Side-chain swaps in a minibinder against a PPM-type phosphatase domain

A binding site built largely from loops poses an awkward chemical problem. Here greasy side chains lie among charges of both signs and exposed backbone, so a partner has to cover the nonpolar surface without stranding polar groups away from water. The target is a PPM-type phosphatase domain-containing protein from unclassified Ignavibacteria, and the 94-residue minibinder meets it mainly with its second and third helices. All structures are models, and the effects on binding are computed estimates that no experiment has checked.

Target sequence: MRLTYRQFNHIGLKRLNNEDAAGIVEIDKGLLSVVCDGLGGSKAGDIASKTAVESIIASFSSSDTHDYIEKIRSAVMHANKTIFDRAINNSLLSGMATTVEVLFLKDYTAYWAHIGDSRIYILKNRKLKLLTKDHSLVQRLVDEGYLTLKEAENHPNKNIIMRALGDNLNVEIDLSKMKILPEDENLFFICSDGITTVMNNAEIEMILSSNPDNLQAIENEIAAVVTQRGAPDNYTFILIKVE

Starting binder: VLYRRERDGFRLTVTEDENGSQRLTFTDEDTGATLTLNMDPDDFDDDDFFRGIPKRLQFSGNDLNDAEFNRLFRRALRAFFDYLFALRRRRRRR

Backbone model:
């Protein structure tokens, strides 16, 4: 399995602080990717997201298990405890939390964990599929049959989330895995909501499909579109091509 | 106390007045912080309610900064909709 990847993070044009964090590390003959969108405002959100990235990478690296779903789960739970404990022991960090996307790629298998409203997509043979389901109010209403997906996109409260890392000691994590076919064109896209607030899935699919072998061109076009649309939030993404 | 449920250190207590209006109290057992919400259960039989929900839900909390309120609010919303959908499923069986 051959992997090429790019990481992009930008404060945006309207925010005074960058509360997004990301990391990529080659480990255990695979690739671990983490994206966190910090919550809590100011420095607290920055600390939450950076703590999550650093703790997940460190915990994953120090674990000796071959069960990668469990390895990810344990790393995320350890990060959760670290953030929760820091928040209750320091009033300046009170209420800090973060979203979490973790993707581990090894031996044509993808393993991921998800909390919040950041997203993991796969472009498979030029068709975009969202692998995660937002932990948002509007997504809950879609699931219960009260809203369509289109109504959720235009909902006045589309940005309200109902789950974040650091909110409580026993956080619930969405964990999953999938097999990657070597003969397929496979491009993973992990992003914070700074992307999805200004770009819909059809636009993301178009950009990712236009230059699938040139990750720099994809990165440049995404950044250009977000900037043209005012870059209202911090924005972060990771691109990973599987060959 | 009409209803009480606790999960992961977070408690929902529901009380009801003589008119059938409910008060929901959400308590973080770790900090003692609370949010309250007053509701009429009949409002949630109307599917159009959910197309404008946040403007109609008025959570109240005491002496919380914005980040603490938002953390508690995320937990309270989850507990509230768990309760609401369970309540609605029971009413539809009748």
């Amino acid at each position: 399995m051959r992997l090429t990847y790019r990481q992009f993070n930008h404060i945006g044009l309207k925010r005074l602080n960058n509360e997004d964090a990301a990391g990529i590390v080659e480990i255990d003959k695979g690739l671990l990717s983490v994206v966190c969108d910090g919550l809590g405002g100011s420095k607290a959100g920055d600390i939450a997201s950076k703590t999550a990235v650093e703790s997940i990478i460190a915990s994953f690296s120090s674990s000796d298990t071959h069960d990668y779903i469990e390895k990810i789960r344990s790393a995320v739970m350890h990060a959760n405890k670290t953030i929760f404990d820091r928040a209750i022991n320091n009033s300046l960090l009170s209420g800090m939390a973060t979203t979490v996307e973790v993707l581990f790629l090894k031996d044509y298998t993808a393993y991921w964990a998800h909390i919040g409203d950041s997203r993991i997509y796969i472009l498979k043979n030029r068709k975009l599929k969202l692998l995660t389901k937002d932990h948002s109010l509007v997504q809950r209403l879609v699931d219960e049959g009260y809203l369509t997906l289109k109504e959720a996109e235009n909902h006045p409260n589309k940005n309200i989330i109902m789950r974040a890392l650091g909110d409580n000691l026993n956080v619930e994590i969405d964990l999953s895995k999938m097999k990657i076919l070597p003969e397929d064109e496979n491009l993973f896209f992990i992003c914070s909501d700074g992307i999805t607030t200004v770009m819909n899935n059809a636009e993301i699919e178009m950009i990712l499909s236009s230059n699938p072998d040139n990750l720099q061109a994809i990165e440049n076009e995404i950044a250009a579109v977000v900037t043209q649309r005012g870059a209202p939030d911090n924005y972060t993404f990771i691109l990973i091509k599987v060959e | 106390v009409l209803y009480r449920r606790e999960r992961d250190g977070f408690r929902l207590t529901v009380t009801e007045d003589e008119n059938g209006s409910q008060r929901l109290t959400f308590t973080d057992e770790d900090t003692g912080a609370t949010l309250t919400l007053n509701m009429d259960p009949d409002d949630f039989d109307d599917d159009d309610f959910f197309r404008g929900i946040p403007k109609r839900l008025q959570f109240s909390g005491n002496d919380l900064n914005d980040a603490e309120f938002n953390r508690l609010f995320r937990r309270a919303l989850r507990a509230f909709f768990d309760y609401l959908f369970a309540l609605r499923r029971r009413r539809r069986r009748r």

Each step alters the working design, meaning the best binder so far, and is judged against it.

Step 1. The swap p.Arg71Phe falls in the binder's third helix, where the arginine rests against target Gly95 and Asp167 and hydrogen-bonds to the Asp167 backbone. Predicted affinity decreases sharply, and the swap is dropped. Phenylalanine reaches the same residues without the hydrogen bond, while binder Arg74 and Leu77 lose their packing on target Ala164 and Met162. A rigid ring probably fits badly against these polar loops and disturbs its neighbors.

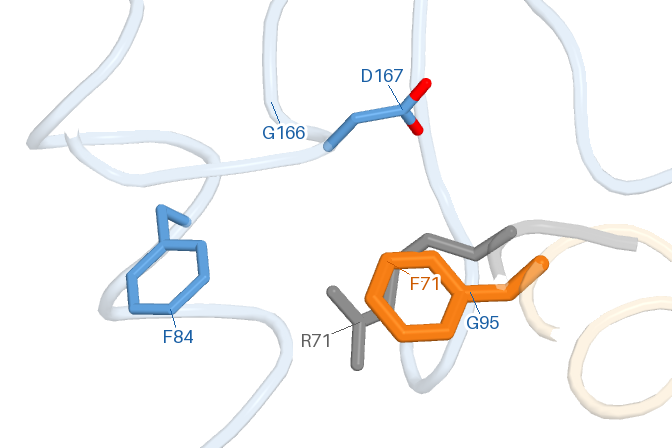
The p.Arg71Phe swap near target Gly95 and Asp167, with the old side chain gray, the new one orange and target residues blue. The close-ups each come from a single predicted structure, whose polar contacts are dashed; the discussion ignores those that don't recur across predictions.

Step 2. Early in the same helix, p.Ala67Arg is paired with p.Glu68Asp. The alanine nestles against target Gly40 and Gly95, and the glutamate hydrogen-bonds to Ser94. By the model, this variant is less likely to bind. Binder Asp68 keeps the serine bond, but Arg67 leaves target Gly40 for Ala44 and the backbone of Leu92 and Ser94. Losing a snug fit may outweigh the added hydrogen bonds, though either swap could be responsible.

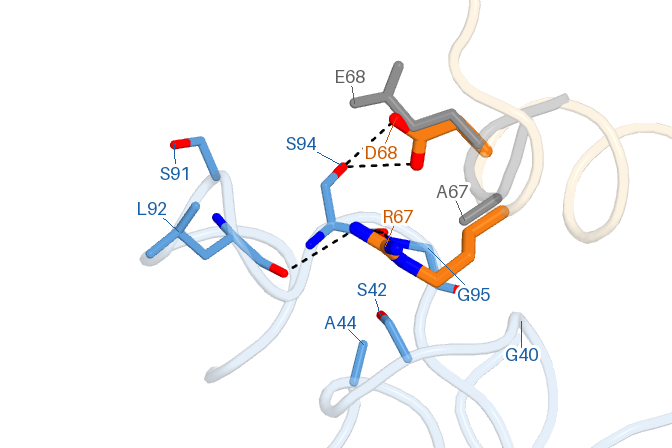
The p.Ala67Arg and p.Glu68Asp swaps with target Gly40, Ala44, Leu92, Ser94 and Gly95.

Step 3. Toward the far end of that helix, p.Arg89Ile replaces an arginine that only grazes target Glu144. The change is predicted to be neutral and is not kept. Isoleucine finds no lasting partner, and nearby gains and losses seem to cancel, as suits a peripheral position.

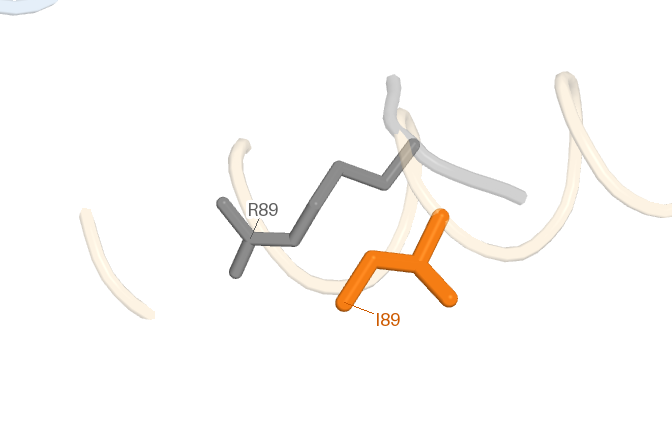
The p.Arg89Ile swap, with the old binder laid onto the new pose and no target residue near enough to draw.

Step 4. With p.Asp66Glu, an acidic side chain in the third helix grows by a methylene; the aspartate has no stable contact with the target. Predicted affinity increases, and Glu66 enters the working design. It has no stable contact either, so the interface does not explain the gain. Glutamate generally favors helices more than aspartate does, which may help here.

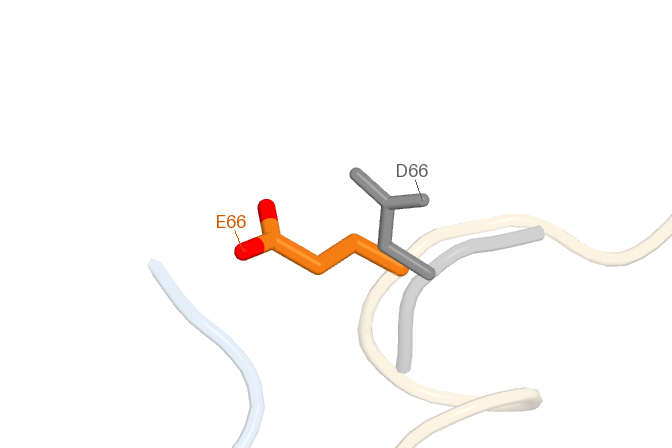
The p.Asp66Glu swap, with no target residue close enough to show.

Step 5. In a binder loop, p.Asp8Asn removes the charge from a residue that touches and hydrogen-bonds to target Asn170. The variant is level by the score, so aspartate stays. Asparagine keeps the bond and leans on target Asn168, suggesting that this contact needs a polar group more than a charge.

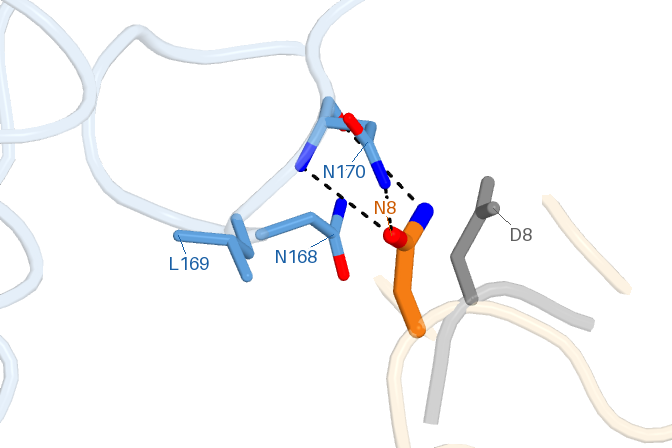
The p.Asp8Asn swap beside target Asn168 and Asn170.

Step 6. Both main helices change, through p.Gly52Asp and p.Arg74Ala. The glycine just brushes target His155, whereas the arginine lies along Ile161 and Ala164 and forms a salt bridge with Asp167. The pair is predicted to be strongly deleterious and is discarded. Binder Asp52 engages nothing steadily, and Ala74 scarcely reaches target Ile161. Losing both the arginine's packing and its charge is the likeliest cause, but a cost from Asp52 cannot be excluded.

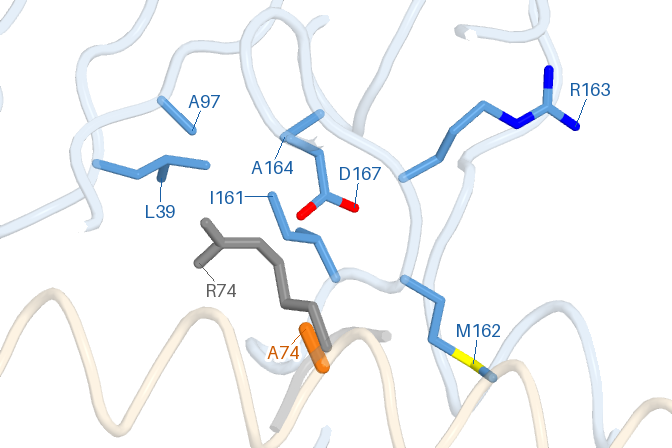
The p.Arg74Ala swap with target Ile161, Met162, Ala164 and Asp167.

Step 7. The swaps p.Ala67Ile and p.Leu77Ile put branched side chains where the third helix meets target Gly40 and Gly95 with its alanine, and Met162 with its leucine. The result is inferior by the score. Binder Ile67 shifts onto target Ser94 and Gly95, Ile77 hardly reaches Met162, and binder Pro54 loses target Ile160. Branching close to the backbone may spoil the fit at either position. As in step 2, a larger residue 67 gives up target Gly40.

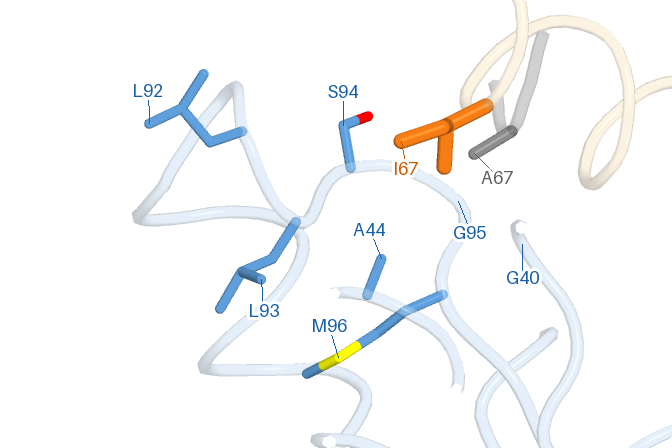
The p.Ala67Ile swap against target Gly40, Ser94 and Gly95.

Step 8. Here p.Arg7Ile, in the binder's first strand, accompanies p.Arg75Tyr in the third helix. The former arginine pairs with target Glu172, and the latter rests on Asp167 and Asn168. Predicted affinity is essentially unchanged, and neither swap is retained. Isoleucine loses the salt bridge, while tyrosine preserves the packing and hydrogen-bonds to target Asn168. Both arginines may be dispensable, or the effects may offset each other.

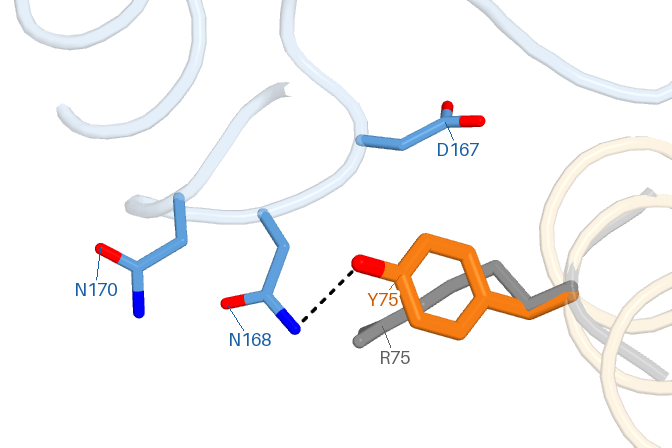
The p.Arg75Tyr swap next to target Asp167 and Asn168.

Step 9. In the second helix, p.Phe50Met replaces a ring that presses on target Leu141 and Tyr146, at a residue whose backbone hydrogen-bonds to His155. The model makes this binder more likely to bind, and Met50 is carried forward. Methionine retains only the Tyr146 contact, and binder Arg88 loses its hydrogen bond to that tyrosine. These losses do not account for an improvement; perhaps a flexible side chain settles here with less strain.

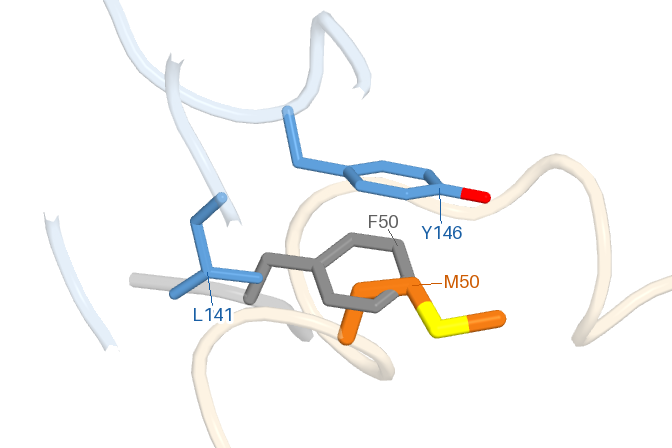
The p.Phe50Met swap with target Leu141 and Tyr146.

Step 10. Next door, p.Arg51Gly removes a side chain that hydrogen-bonds to the target's Tyr146 backbone, lies against Leu147 and pairs with Glu151. The variant is far inferior by the score, and the working design stands. Glycine merely skims target His155, and binder Asp47 comes away from Tyr146. With the rest of this binder unchanged, nothing appears to compensate adequately for the lost arginine.

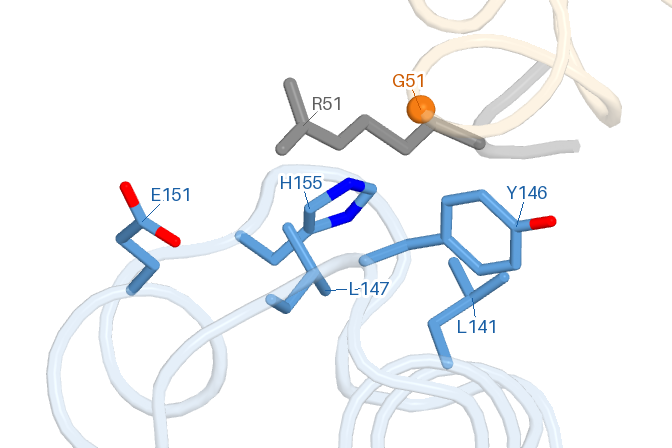
The p.Arg51Gly swap near target Tyr146, Leu147, Glu151 and His155.

Step 11. In the loop before the second helix, p.Asp46Glu lengthens a residue with no regular target partner. This is predicted to be deleterious, so Asp46 remains. Glutamate reaches target Tyr146 and hydrogen-bonds to it, but binder Arg51 lets go of target Leu147 and Glu151. The new contact may come at the expense of a better local arrangement.

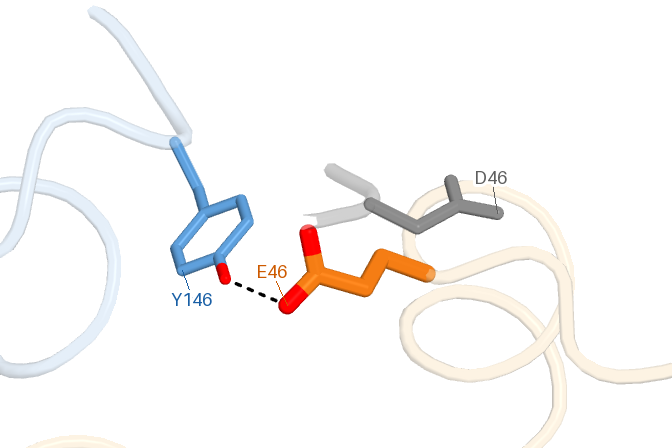
The p.Asp46Glu swap beside target Tyr146.

Step 12. The third helix receives p.Arg71Gly and p.Phe81Leu. The arginine contacts target Gly95 and Asp167, and the phenylalanine sits among Leu137, Arg140, Leu141 and Met162. By the model, the variant is about as likely to bind as the working design, which is kept. Binder Gly71 loses its contacts and Leu81 holds only target Met162, so the contacts leave this tolerance unexplained. It does suggest that step 1 suffered more from adding a ring than from removing arginine.

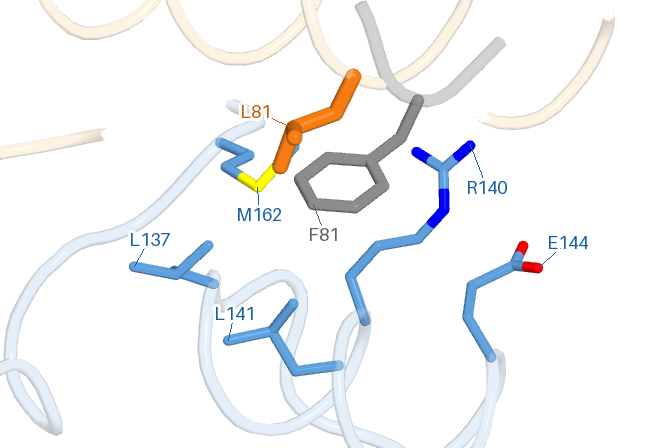
The p.Phe81Leu swap among target Leu137, Arg140, Leu141 and Met162.

Step 13. The swap p.Asp47Pro, at the start of the second helix, comes with p.Arg78Glu in the third. The aspartate touches target Tyr146; the arginine pairs with Glu172 but lies close to the like-charged Arg163. Predicted affinity holds steady, and the pair is set aside. Proline still touches the tyrosine, while glutamate pairs with target Arg163 and is now the like charge beside Glu172. Reversing the charge apparently trades one attraction and repulsion for another.

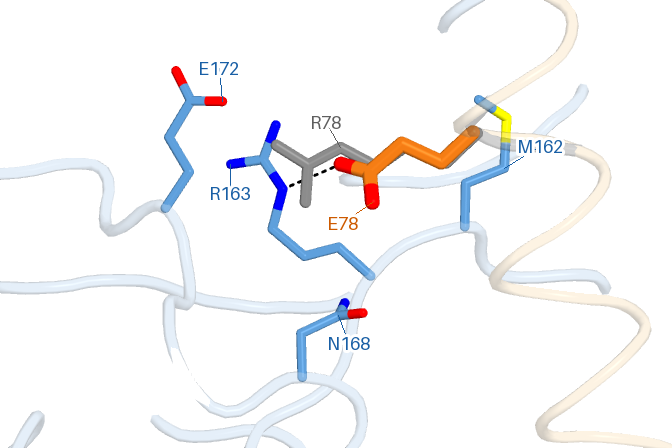
The p.Arg78Glu swap with target Arg163 and Glu172.

Step 14. On its own, p.Asp47Ser shortens the binder residue resting on target Tyr146. The effect is predicted to be neutral, leaving the working design as it is. Serine makes the same contact, so the carboxylate probably contributes little.

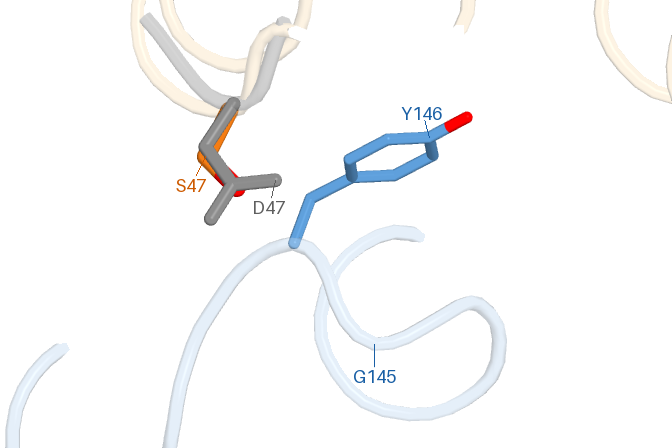
The p.Asp47Ser swap by target Gly145 and Tyr146.

Step 15. Now p.Arg51Gly is combined with p.Phe85Val in the third helix. The arginine engages target Tyr146, Leu147 and Glu151, while the phenylalanine makes only glancing contact with Arg140 and Glu144. The pair is superior by the score and becomes the working design. The backbone of binder Gly51 hydrogen-bonds to target Asn157, binder Arg78 packs against target Met162 and bonds to its backbone, and Val85 remains marginal. Since the glycine alone fares so poorly in step 10, the valine makes the difference in this background, although it is never tried by itself. Trimming both side chains may let the helices settle differently.

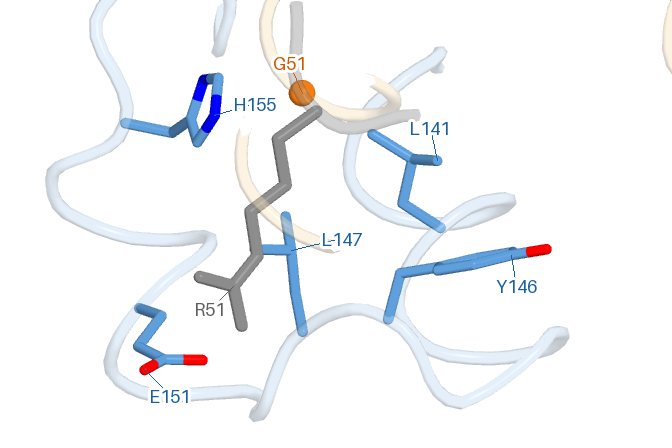
The p.Arg51Gly swap with target Tyr146, Leu147, Glu151 and His155.

Step 16. The swaps p.Asp47Asn and p.Arg71Lys alter the residue touching target Tyr146 and the one hydrogen-bonded to the target's Asp167 backbone. Predicted affinity barely moves, and neither is adopted. Both replacements reproduce those contacts, which probably explains the tolerance, although binder Arg78 changes partners.

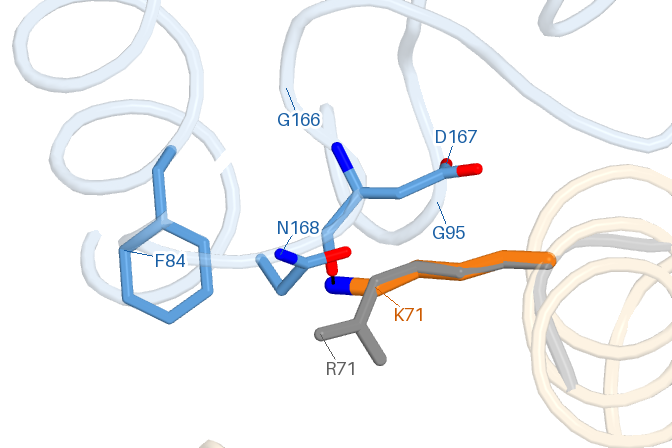
The p.Arg71Lys swap near target Gly95, Asp167 and Asn168.

The best design overall comes from step 15 and carries p.Phe50Met, p.Arg51Gly, p.Asp66Glu and p.Phe85Val. By the model it is far more likely to bind than the starting binder, and its interface is predicted with confidence.

Final binder: VLYRRERDGFRLTVTEDENGSQRLTFTDEDTGATLTLNMDPDDFDDDDFMGGIPKRLQFSGNDLNEAEFNRLFRRALRAFFDYLVALRRRRRRR

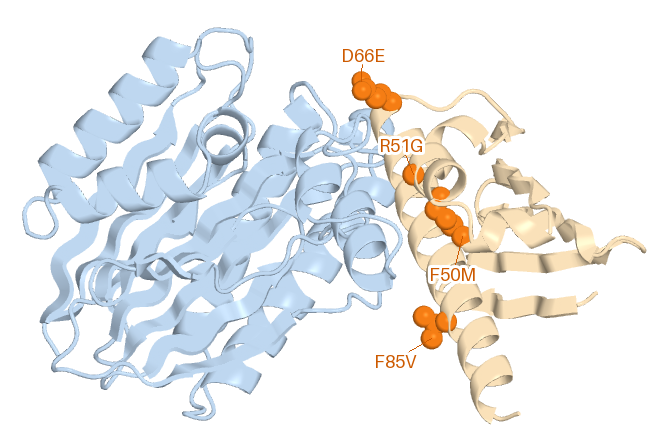
The whole final complex, with the target pale blue, the binder pale orange and side chains that differ from the start as orange spheres.

For this target, the predictions favor nonpolar coverage of its Leu137, Leu141, Ile160 and Met162, supplied by binder Pro54, Phe73, Leu77 and Phe81, although leucine at 81 is tolerated in one paired swap. Binder Arg74 appears worth keeping for its packing and its salt bridge to target Asp167. Position 67 seems best left small against the target's Gly40 and Gly95, and methionine is preferred to phenylalanine at 50, against target Tyr146. Around these, binder Asp8, Glu68, Arg78 and Arg88 supply polar contacts, while position 47 accepts several small residues.

The predictions also favor glutamate at binder position 66, and Gly51 when Val85 accompanies it. They argue against removing Arg51 alone, placing phenylalanine at 71 or lengthening Asp46 to glutamate. Throughout, how the binder's helices sit on the target seems to matter more than adding another contact.